Design review: an antibody Fv against a DUF2829 domain-containing protein from Methyloglobulus

The target is a DUF2829 domain-containing protein from Methyloglobulus, and the binder is an antibody Fv made of a heavy chain (HC) and a light chain (LC). Every structure and every binding outcome described here was computed; none was measured. Residues are numbered sequentially along each chain as shown.

Target sequence: MNKSWSDSLKEATRQALQDCWPLSEDGCLHMKNGNGSFGTMRSGDLLDEKWLIKDKKTGAEYLYTSIDELIASGWAVD
Starting design: VH: EVQLQQSGPELVQPGASVKISCKTSGYSFTRRNMHWVKQSHGKSLEWIGGILPGIGYASYKQSFKDKATLTVDKSSSTAYMELNSLTSEDSAVYYCATRRLKYWGQGTLVTVSA VL: DILLTQSPAILSVSPGERVSFSCRASQSFDVILHWFQQRINGSPRLLIEYISKLVSGIPSRFSGSGSGTDFTLTINSVESEDIADYYCQQHFGSPMTFGSGTKLEIK

Modelled complex:
Amino acid sequence: MNKSWSDSLKEATRQALQDCWPLSEDGCLHMKNGNGSFGTMRSGDLLDEKWLIKDKKTGAEYLYTSIDELIASGWAVD
Amino acid sequence: EVQLQQSGPELVQPGASVKISCKTSGYSFTRRNMHWVKQSHGKSLEWIGGILPGIGYASYKQSFKDKATLTVDKSSSTAYMELNSLTSEDSAVYYCATRRLKYWGQGTLVTVSA
Amino acid sequence: DILLTQSPAILSVSPGERVSFSCRASQSFDVILHWFQQRINGSPRLLIEYISKLVSGIPSRFSGSGSGTDFTLTINSVESEDIADYYCQQHFGSPMTFGSGTKLEIK
């Protein structure tokens, strides 16, 4: 069963993507999904407006066309 | 227009604490990150940390984790930084900045005297 | 932490001259580098984002370039109002860091 994120967390996610912050020491923004997955987004990709999430466990890459699509797919800042 | 207005200069004794304010206007306070930067006299700029105002999450440079505390008051669109256990090495100008460091406050001079 | 080394510490030039500021990063890999101006008693002013993108409202005499670990800010024809300190800054990862700065003096 997928978790739906609050409006506050969705807004914070938009802020983090727009501002490319907060980043960890690995140069990535860390993300969580309502389906229980975790992912990372590289700072360079964020600044190029490339909405690419790499799954932390599988290494699978998901490329979204917009911030809205990314959030609608269940991702939020972790 | 975006404005960040910081509180005035502080002259404090060693061991004291100080809380600097950064009042914002001209943008939606909770939609953009706020960062704090230190500049000692004659020296470069040093990032202290940042805060996501919407959820109150703050992250700090390791050397400032025990020195600085970042908070916000959403109702007044104001960000705060508290510096504790002040020493002469904390004497500096402190800036708030937002919009990926595009907009800066005017700076707050903190002087720690003997 | 990514160390940004700026050289020289002081540049002294005549009005109208071309000047270049150097910034070297301690590691490569998509260093996202920005340039700031700070006049005496002023707050930092963002000039260049993403190595080479001129910020709106900044005069076109400013430009940025570079790749790898070596980055340059250039003023094509220096004016007296350009007297200031100049800093590079990286946004690759936490913590954000600034360079040591280069002071521009006008003869």

The starting design sat over a target helix running from about Ser8 to Asp19, the loop after it (Cys20 to Gly27), and a second stretch around Arg42 to Asp48. HC covered the first helix and target Trp21. In CDR-H1, HC Arg31 and Arg32 formed salt bridges with target Glu11 and Asp19, and HC Asn33 hydrogen-bonded to Asp19 and Trp21. HC His35, Trp47, Leu52 and Ser59 packed around Trp21. LC held the other side: Asp30 paired with target Arg42, Ile32 and Tyr50 rested on Leu47, and His91, Phe92 and Met96 lined the loop. This design was the first reference.

One mutant carried tyrosine in place of LC His91, in CDR-L3. The histidine side chain hydrogen-bonded to the backbone of target Cys20 and packed against that residue. The substitution is predicted to be neutral, and the reference stayed. Tyr91 hydrogen-bonded to the backbone of target Asp19 instead, so one polar contact had probably replaced another.

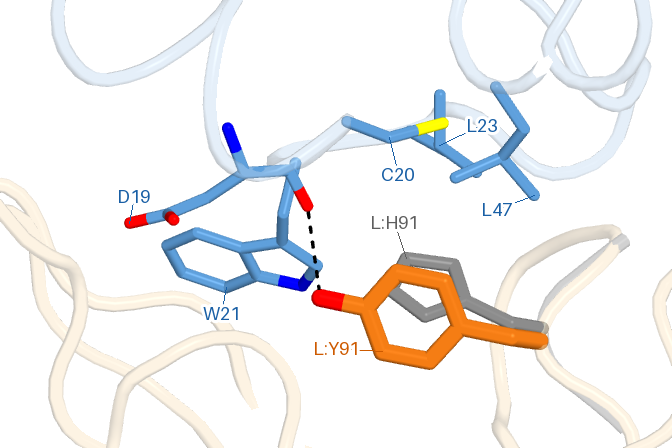
Tyrosine in place of LC His91 (old side chain gray, new one orange), with target residues Asp19, Cys20, Trp21, Leu23 and Leu47 in blue. Throughout, dashed lines are the polar contacts of just the one model drawn; the text goes by what most predictions agree on, which may be fewer bonds.

The next mutant had histidine in place of HC Tyr57, a CDR-H2 residue whose ring packed on target Pro22. It ranked level with the reference, which was kept. His57 made no lasting contact, and the predicted pose moved: the HC Arg31 and Arg32 salt bridges disappeared, while HC His35 gained a hydrogen bond to Asp19 and HC Ile55 met Glu11. Gains elsewhere may have offset the losses.

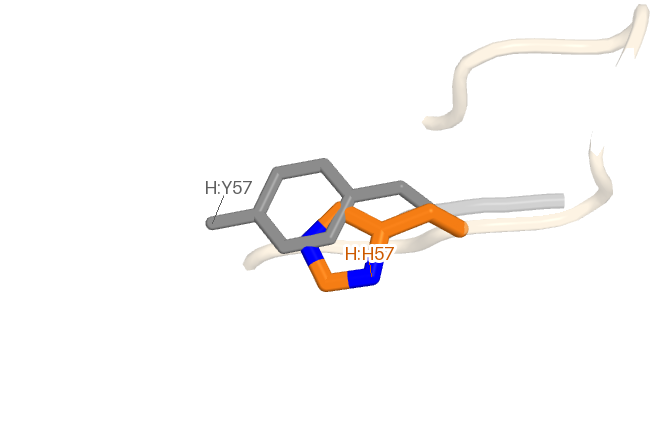
Histidine in place of HC Tyr57, with the old binder laid onto the new pose and no target residue close enough to be drawn.

Arginine in place of HC Gly50 put a long, charged side chain in CDR-H2 where glycine had only grazed target Trp21. The substitution is predicted to be tolerated, with no real change in binding, and the reference stood. Arg50 packed on Trp21, but the pose shifted, and HC Arg32 and Asn33 lost their bonds to Asp19. The added contact was probably cancelled by those losses.

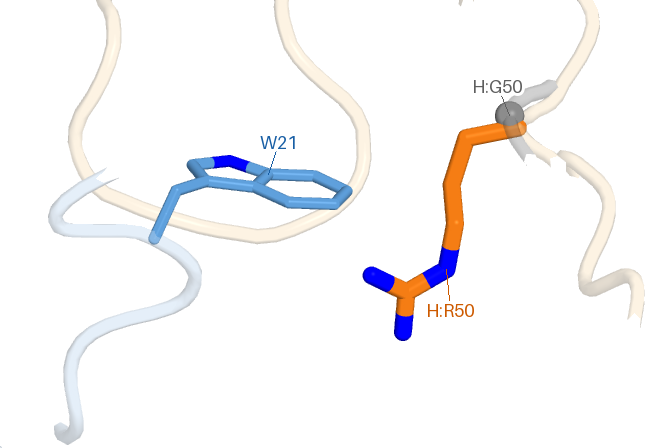
Arginine in place of HC Gly50, with the old binder laid onto the new pose and target Trp21 drawn.

At HC Asn33, in CDR-H1, the side chain hydrogen-bonded to target Asp19 and to the backbone of Trp21, while its own backbone also bonded to Asp19. A mutant with tyrosine in place of Asn33 is predicted to bind about as tightly as the reference, which was retained. Tyr33 kept the backbone bond and the packing on Asp19 and Trp21, but lost both side-chain hydrogen bonds. Its aromatic surface may have made up for them.

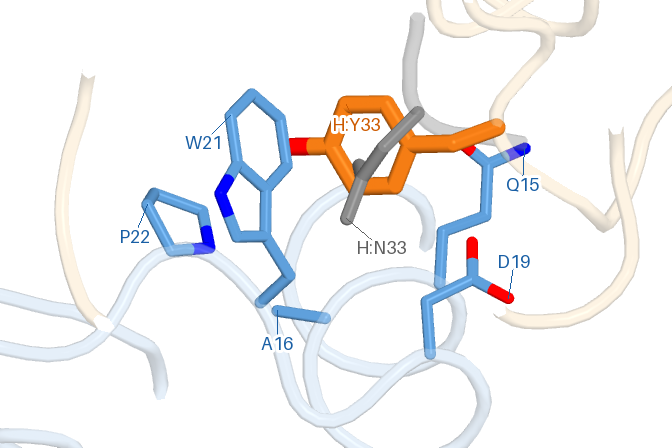
Tyrosine in place of HC Asn33, with target residues Gln15, Ala16, Asp19, Trp21 and Pro22.

Two substitutions came together in the next mutant: leucine in place of HC Thr30, whose backbone hydrogen-bonded to target Gln15, and tyrosine in place of LC Ile32, which packed on Leu47. The pair is predicted to be deleterious, so the reference did not change. The model gave no placement reliable enough to read new contacts from, and the harm cannot be assigned to either residue.

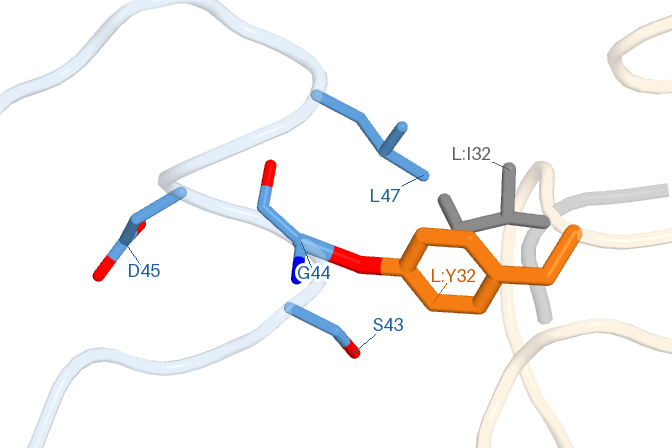
Tyrosine in place of LC Ile32, with target residues Ser43, Gly44, Asp45 and Leu47.

Alanine in place of HC Gly54 added a single methyl group in CDR-H2, where glycine had just brushed target Gln15. This mutant is predicted to bind more tightly, and it became the reference. Ala54 packed on Glu11 and Ala12, a small nonpolar contact that probably helped. HC Thr30 also gained a hydrogen bond to Glu11, and LC Phe92 reached Asp26.

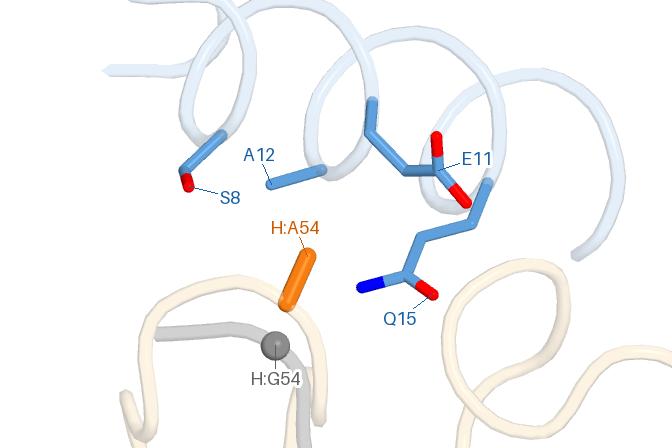
Alanine in place of HC Gly54, with target residues Ser8, Glu11, Ala12 and Gln15.

Another mutant combined phenylalanine in place of HC Arg32 with phenylalanine in place of LC Ile32. Arg32 had made a salt bridge with target Asp19 and a backbone hydrogen bond to Gln15; Ile32 had packed on Ser43 and Leu47. The pair is predicted to be severely damaging, and the reference held. Again the predicted placement was too uncertain to show new contacts. Phenylalanine cannot replace arginine's charge, which may have contributed, but the two effects were never separated.

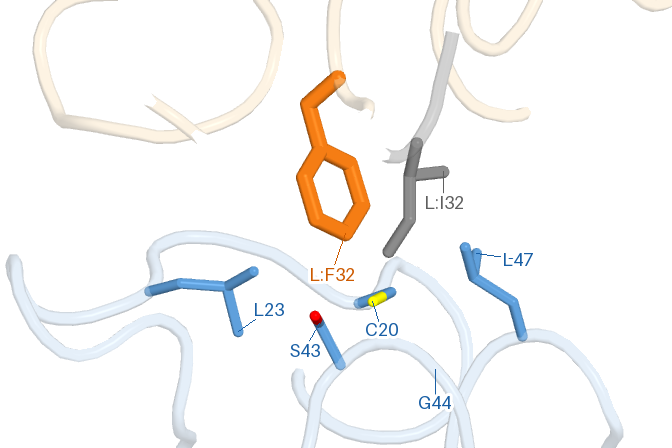
Phenylalanine in place of LC Ile32, with target residues Cys20, Leu23, Ser43, Gly44 and Leu47.

HC Asn33 was then changed to glutamine, which has the same amide group on a longer side chain. In the reference, Asn33 still bonded to target Asp19 and the backbone of Trp21. The mutant ranked lower in the predictions and was not carried forward. Gln33 kept most contacts but lost the side-chain hydrogen bond to Asp19, and HC Thr30 lost its bond to Glu11. The extra length probably suited this spot poorly.

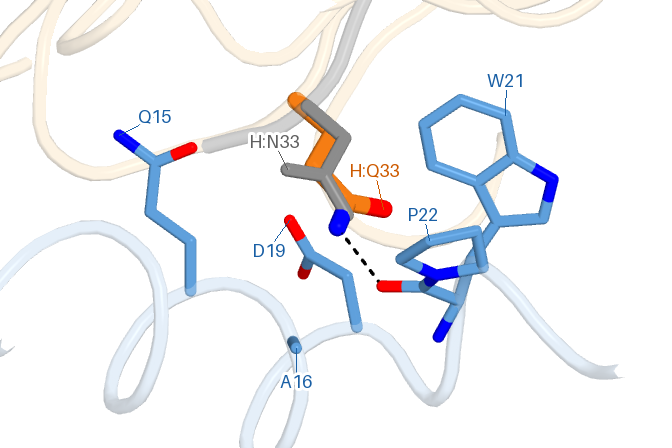
Glutamine in place of HC Asn33, with target residues Gln15, Ala16, Asp19, Trp21 and Pro22.

Valine in place of HC Gly50 returned to the CDR-H2 position that only skimmed target Trp21. The substitution is predicted to impair binding greatly, and the reference remained. Val50 touched Trp21 no more than glycine had, yet the pose shifted and HC Arg32 lost its salt bridge with Asp19. That loss may have mattered, but the contacts do not fully explain so large a drop, since arginine here also cost that bridge and was neutral in the earlier reference.

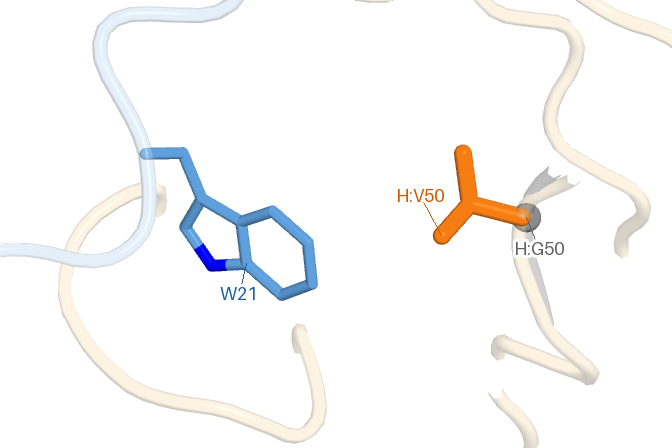
Valine in place of HC Gly50, with the old binder laid onto the new pose and target Trp21 drawn.

The following mutant paired methionine in place of HC Leu52, which packed on target Gln15, Trp21 and Pro22, with tyrosine in place of LC Phe92, which packed on Asp26 and Gly27. Together they are predicted to be beneficial, and this mutant became the reference. Met52 also reached Ala12 and Ala16, while Tyr92 hydrogen-bonded to the backbone of Asp26. A longer nonpolar chain and an added hydroxyl could both have helped; neither was tested alone.

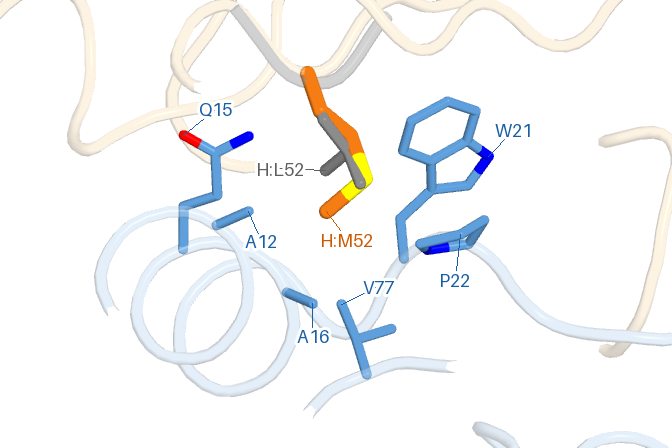
Methionine in place of HC Leu52, with target residues Ala12, Gln15, Ala16, Trp21, Pro22 and Val77.

Tyrosine in place of HC Ile51 changed a CDR-H2 residue that hardly met target Trp21. The mutant is predicted to bind more tightly and became the reference. Tyr51 itself gained no real contact. HC Tyr57 now packed on Trp21 and LC Tyr50 on Gly44, though HC Asn33 lost its bond to the Trp21 backbone. Any benefit was probably indirect, and the contacts do not settle how it arose.

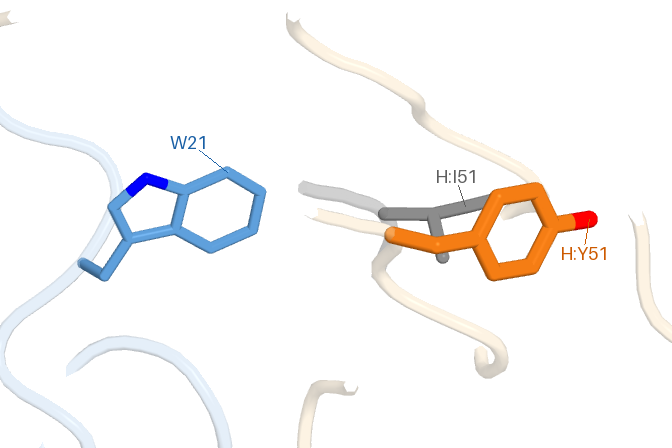
Tyrosine in place of HC Ile51, with target Trp21.

By then HC Arg31, in CDR-H1, lay only at the edge of target Glu11, Gln15 and Gln18. Aspartate in its place is predicted to be deleterious, and the reference was kept. Asp31 set a negative charge near Glu11, so repulsion is a likely cause. LC Tyr50 also lost its packing on Gly44 and Leu47.

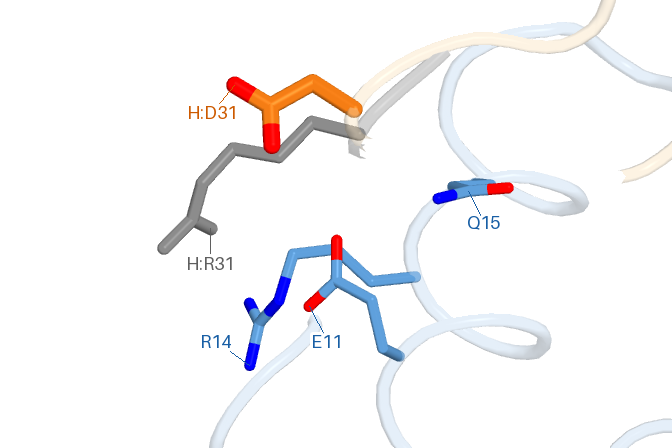
Aspartate in place of HC Arg31, with target residues Glu11, Arg14 and Gln15.

The same HC Arg31 to aspartate substitution was next combined with arginine in place of LC Val31, a CDR-L1 residue with no steady target contact. This mutant is predicted to bind more weakly than the reference, which stayed in place. LC Arg31 formed a salt bridge with target Asp48, but LC Lys53 lost its own bridge to that residue. The new charge pair had probably done little more than replace the old one, while HC Asp31 remained near Glu11.

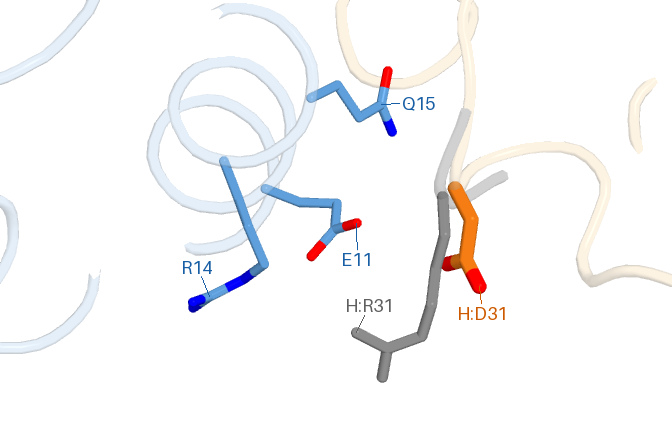
Aspartate in place of HC Arg31, from the mutant that also carried arginine at LC position 31, with target residues Glu11, Arg14 and Gln15.

Aspartate in place of HC Arg31 also appeared alongside serine in place of HC Asn33, whose side chain and backbone both hydrogen-bonded to target Asp19. The pair is predicted to improve binding, and the mutant became the reference. Ser33 kept both bonds to Asp19 and packed on Gln15 and Trp21, while the backbone of Asp31 bonded to Gln18. Since aspartate alone had ranked lower, serine made the difference in this pairing, perhaps because it is small yet still polar. Serine without Asp31 was never tried.

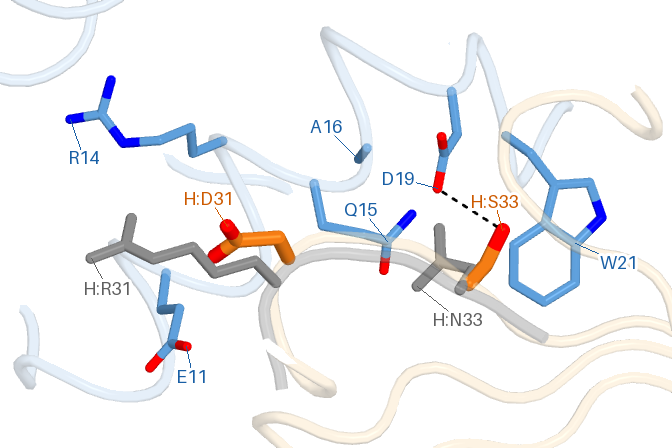
Aspartate in place of HC Arg31 and serine in place of HC Asn33, with target residues Glu11, Arg14, Gln15, Ala16, Asp19 and Trp21.

A further mutant joined serine in place of HC Ile55, which packed on target Ser8 and Ala12, with arginine in place of LC Lys53, which bonded to the backbone of Leu47 and bridged to Asp48. The pair is predicted to be strongly deleterious, and the reference stood. LC Arg53 kept both of lysine's contacts, whereas HC Ser55 scarcely met Ala12. Lost nonpolar packing at Ile55 is therefore the likelier cause, though the substitutions were not separated.

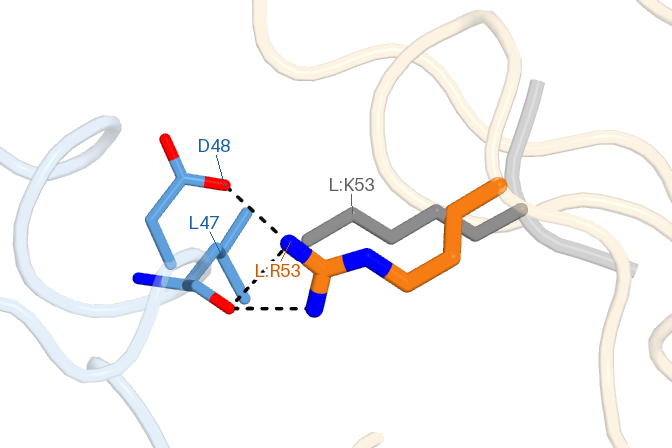
Arginine in place of LC Lys53, with target residues Leu47 and Asp48.

The best design overall was therefore the mutant with HC Asp31 and Ser33, which also carried HC Tyr51, Met52 and Ala54 and LC Tyr92. It is predicted to bind far more tightly than the starting design.

Final design: VH: EVQLQQSGPELVQPGASVKISCKTSGYSFTDRSMHWVKQSHGKSLEWIGGYMPAIGYASYKQSFKDKATLTVDKSSSTAYMELNSLTSEDSAVYYCATRRLKYWGQGTLVTVSA VL: DILLTQSPAILSVSPGERVSFSCRASQSFDVILHWFQQRINGSPRLLIEYISKLVSGIPSRFSGSGSGTDFTLTINSVESEDIADYYCQQHYGSPMTFGSGTKLEIK

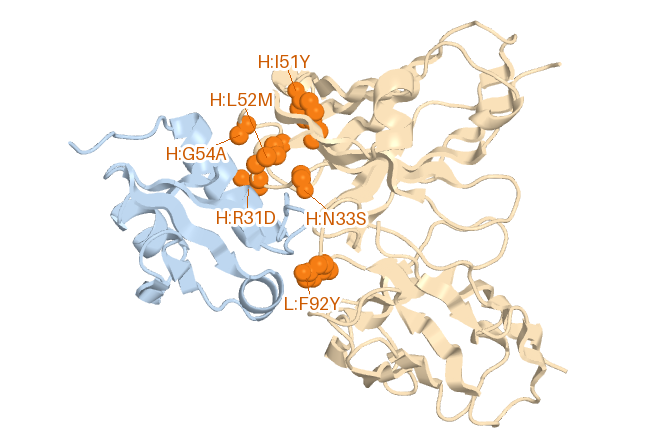
The whole final complex, with the target pale blue, the binder pale orange and the side chains that differ from the start shown as orange spheres.

For this target, the predictions favor an HC surface that packs around target Trp21 and along the helix from Ser8 to Asp19. At HC position 33 they favor a short polar side chain that can hold Asp19: serine did well beside Asp31, tyrosine was neutral, and glutamine ranked lower. Position 54 suits a small nonpolar group such as alanine, and Ile55 appears worth keeping for its packing on Ser8 and Ala12. Methionine at HC 52 and tyrosine at LC 92 are favored as a pair. Tyrosine at HC 51 is favored too, for reasons the contacts leave open.

Charge needs care. HC Arg32 faces target Asp19, and LC Asp30 and Lys53 pair with Arg42 and Asp48; the predictions give reason to keep Arg32, though its replacement was tested only alongside another change. A negative charge at HC 31, near Glu11, ranked lower without Ser33. Valine at HC 50 is best avoided, and aromatic replacements for LC Ile32 look risky, although both were tried only in pairs. HC Tyr57 and LC His91 seem more forgiving, since one substitution at each was neutral.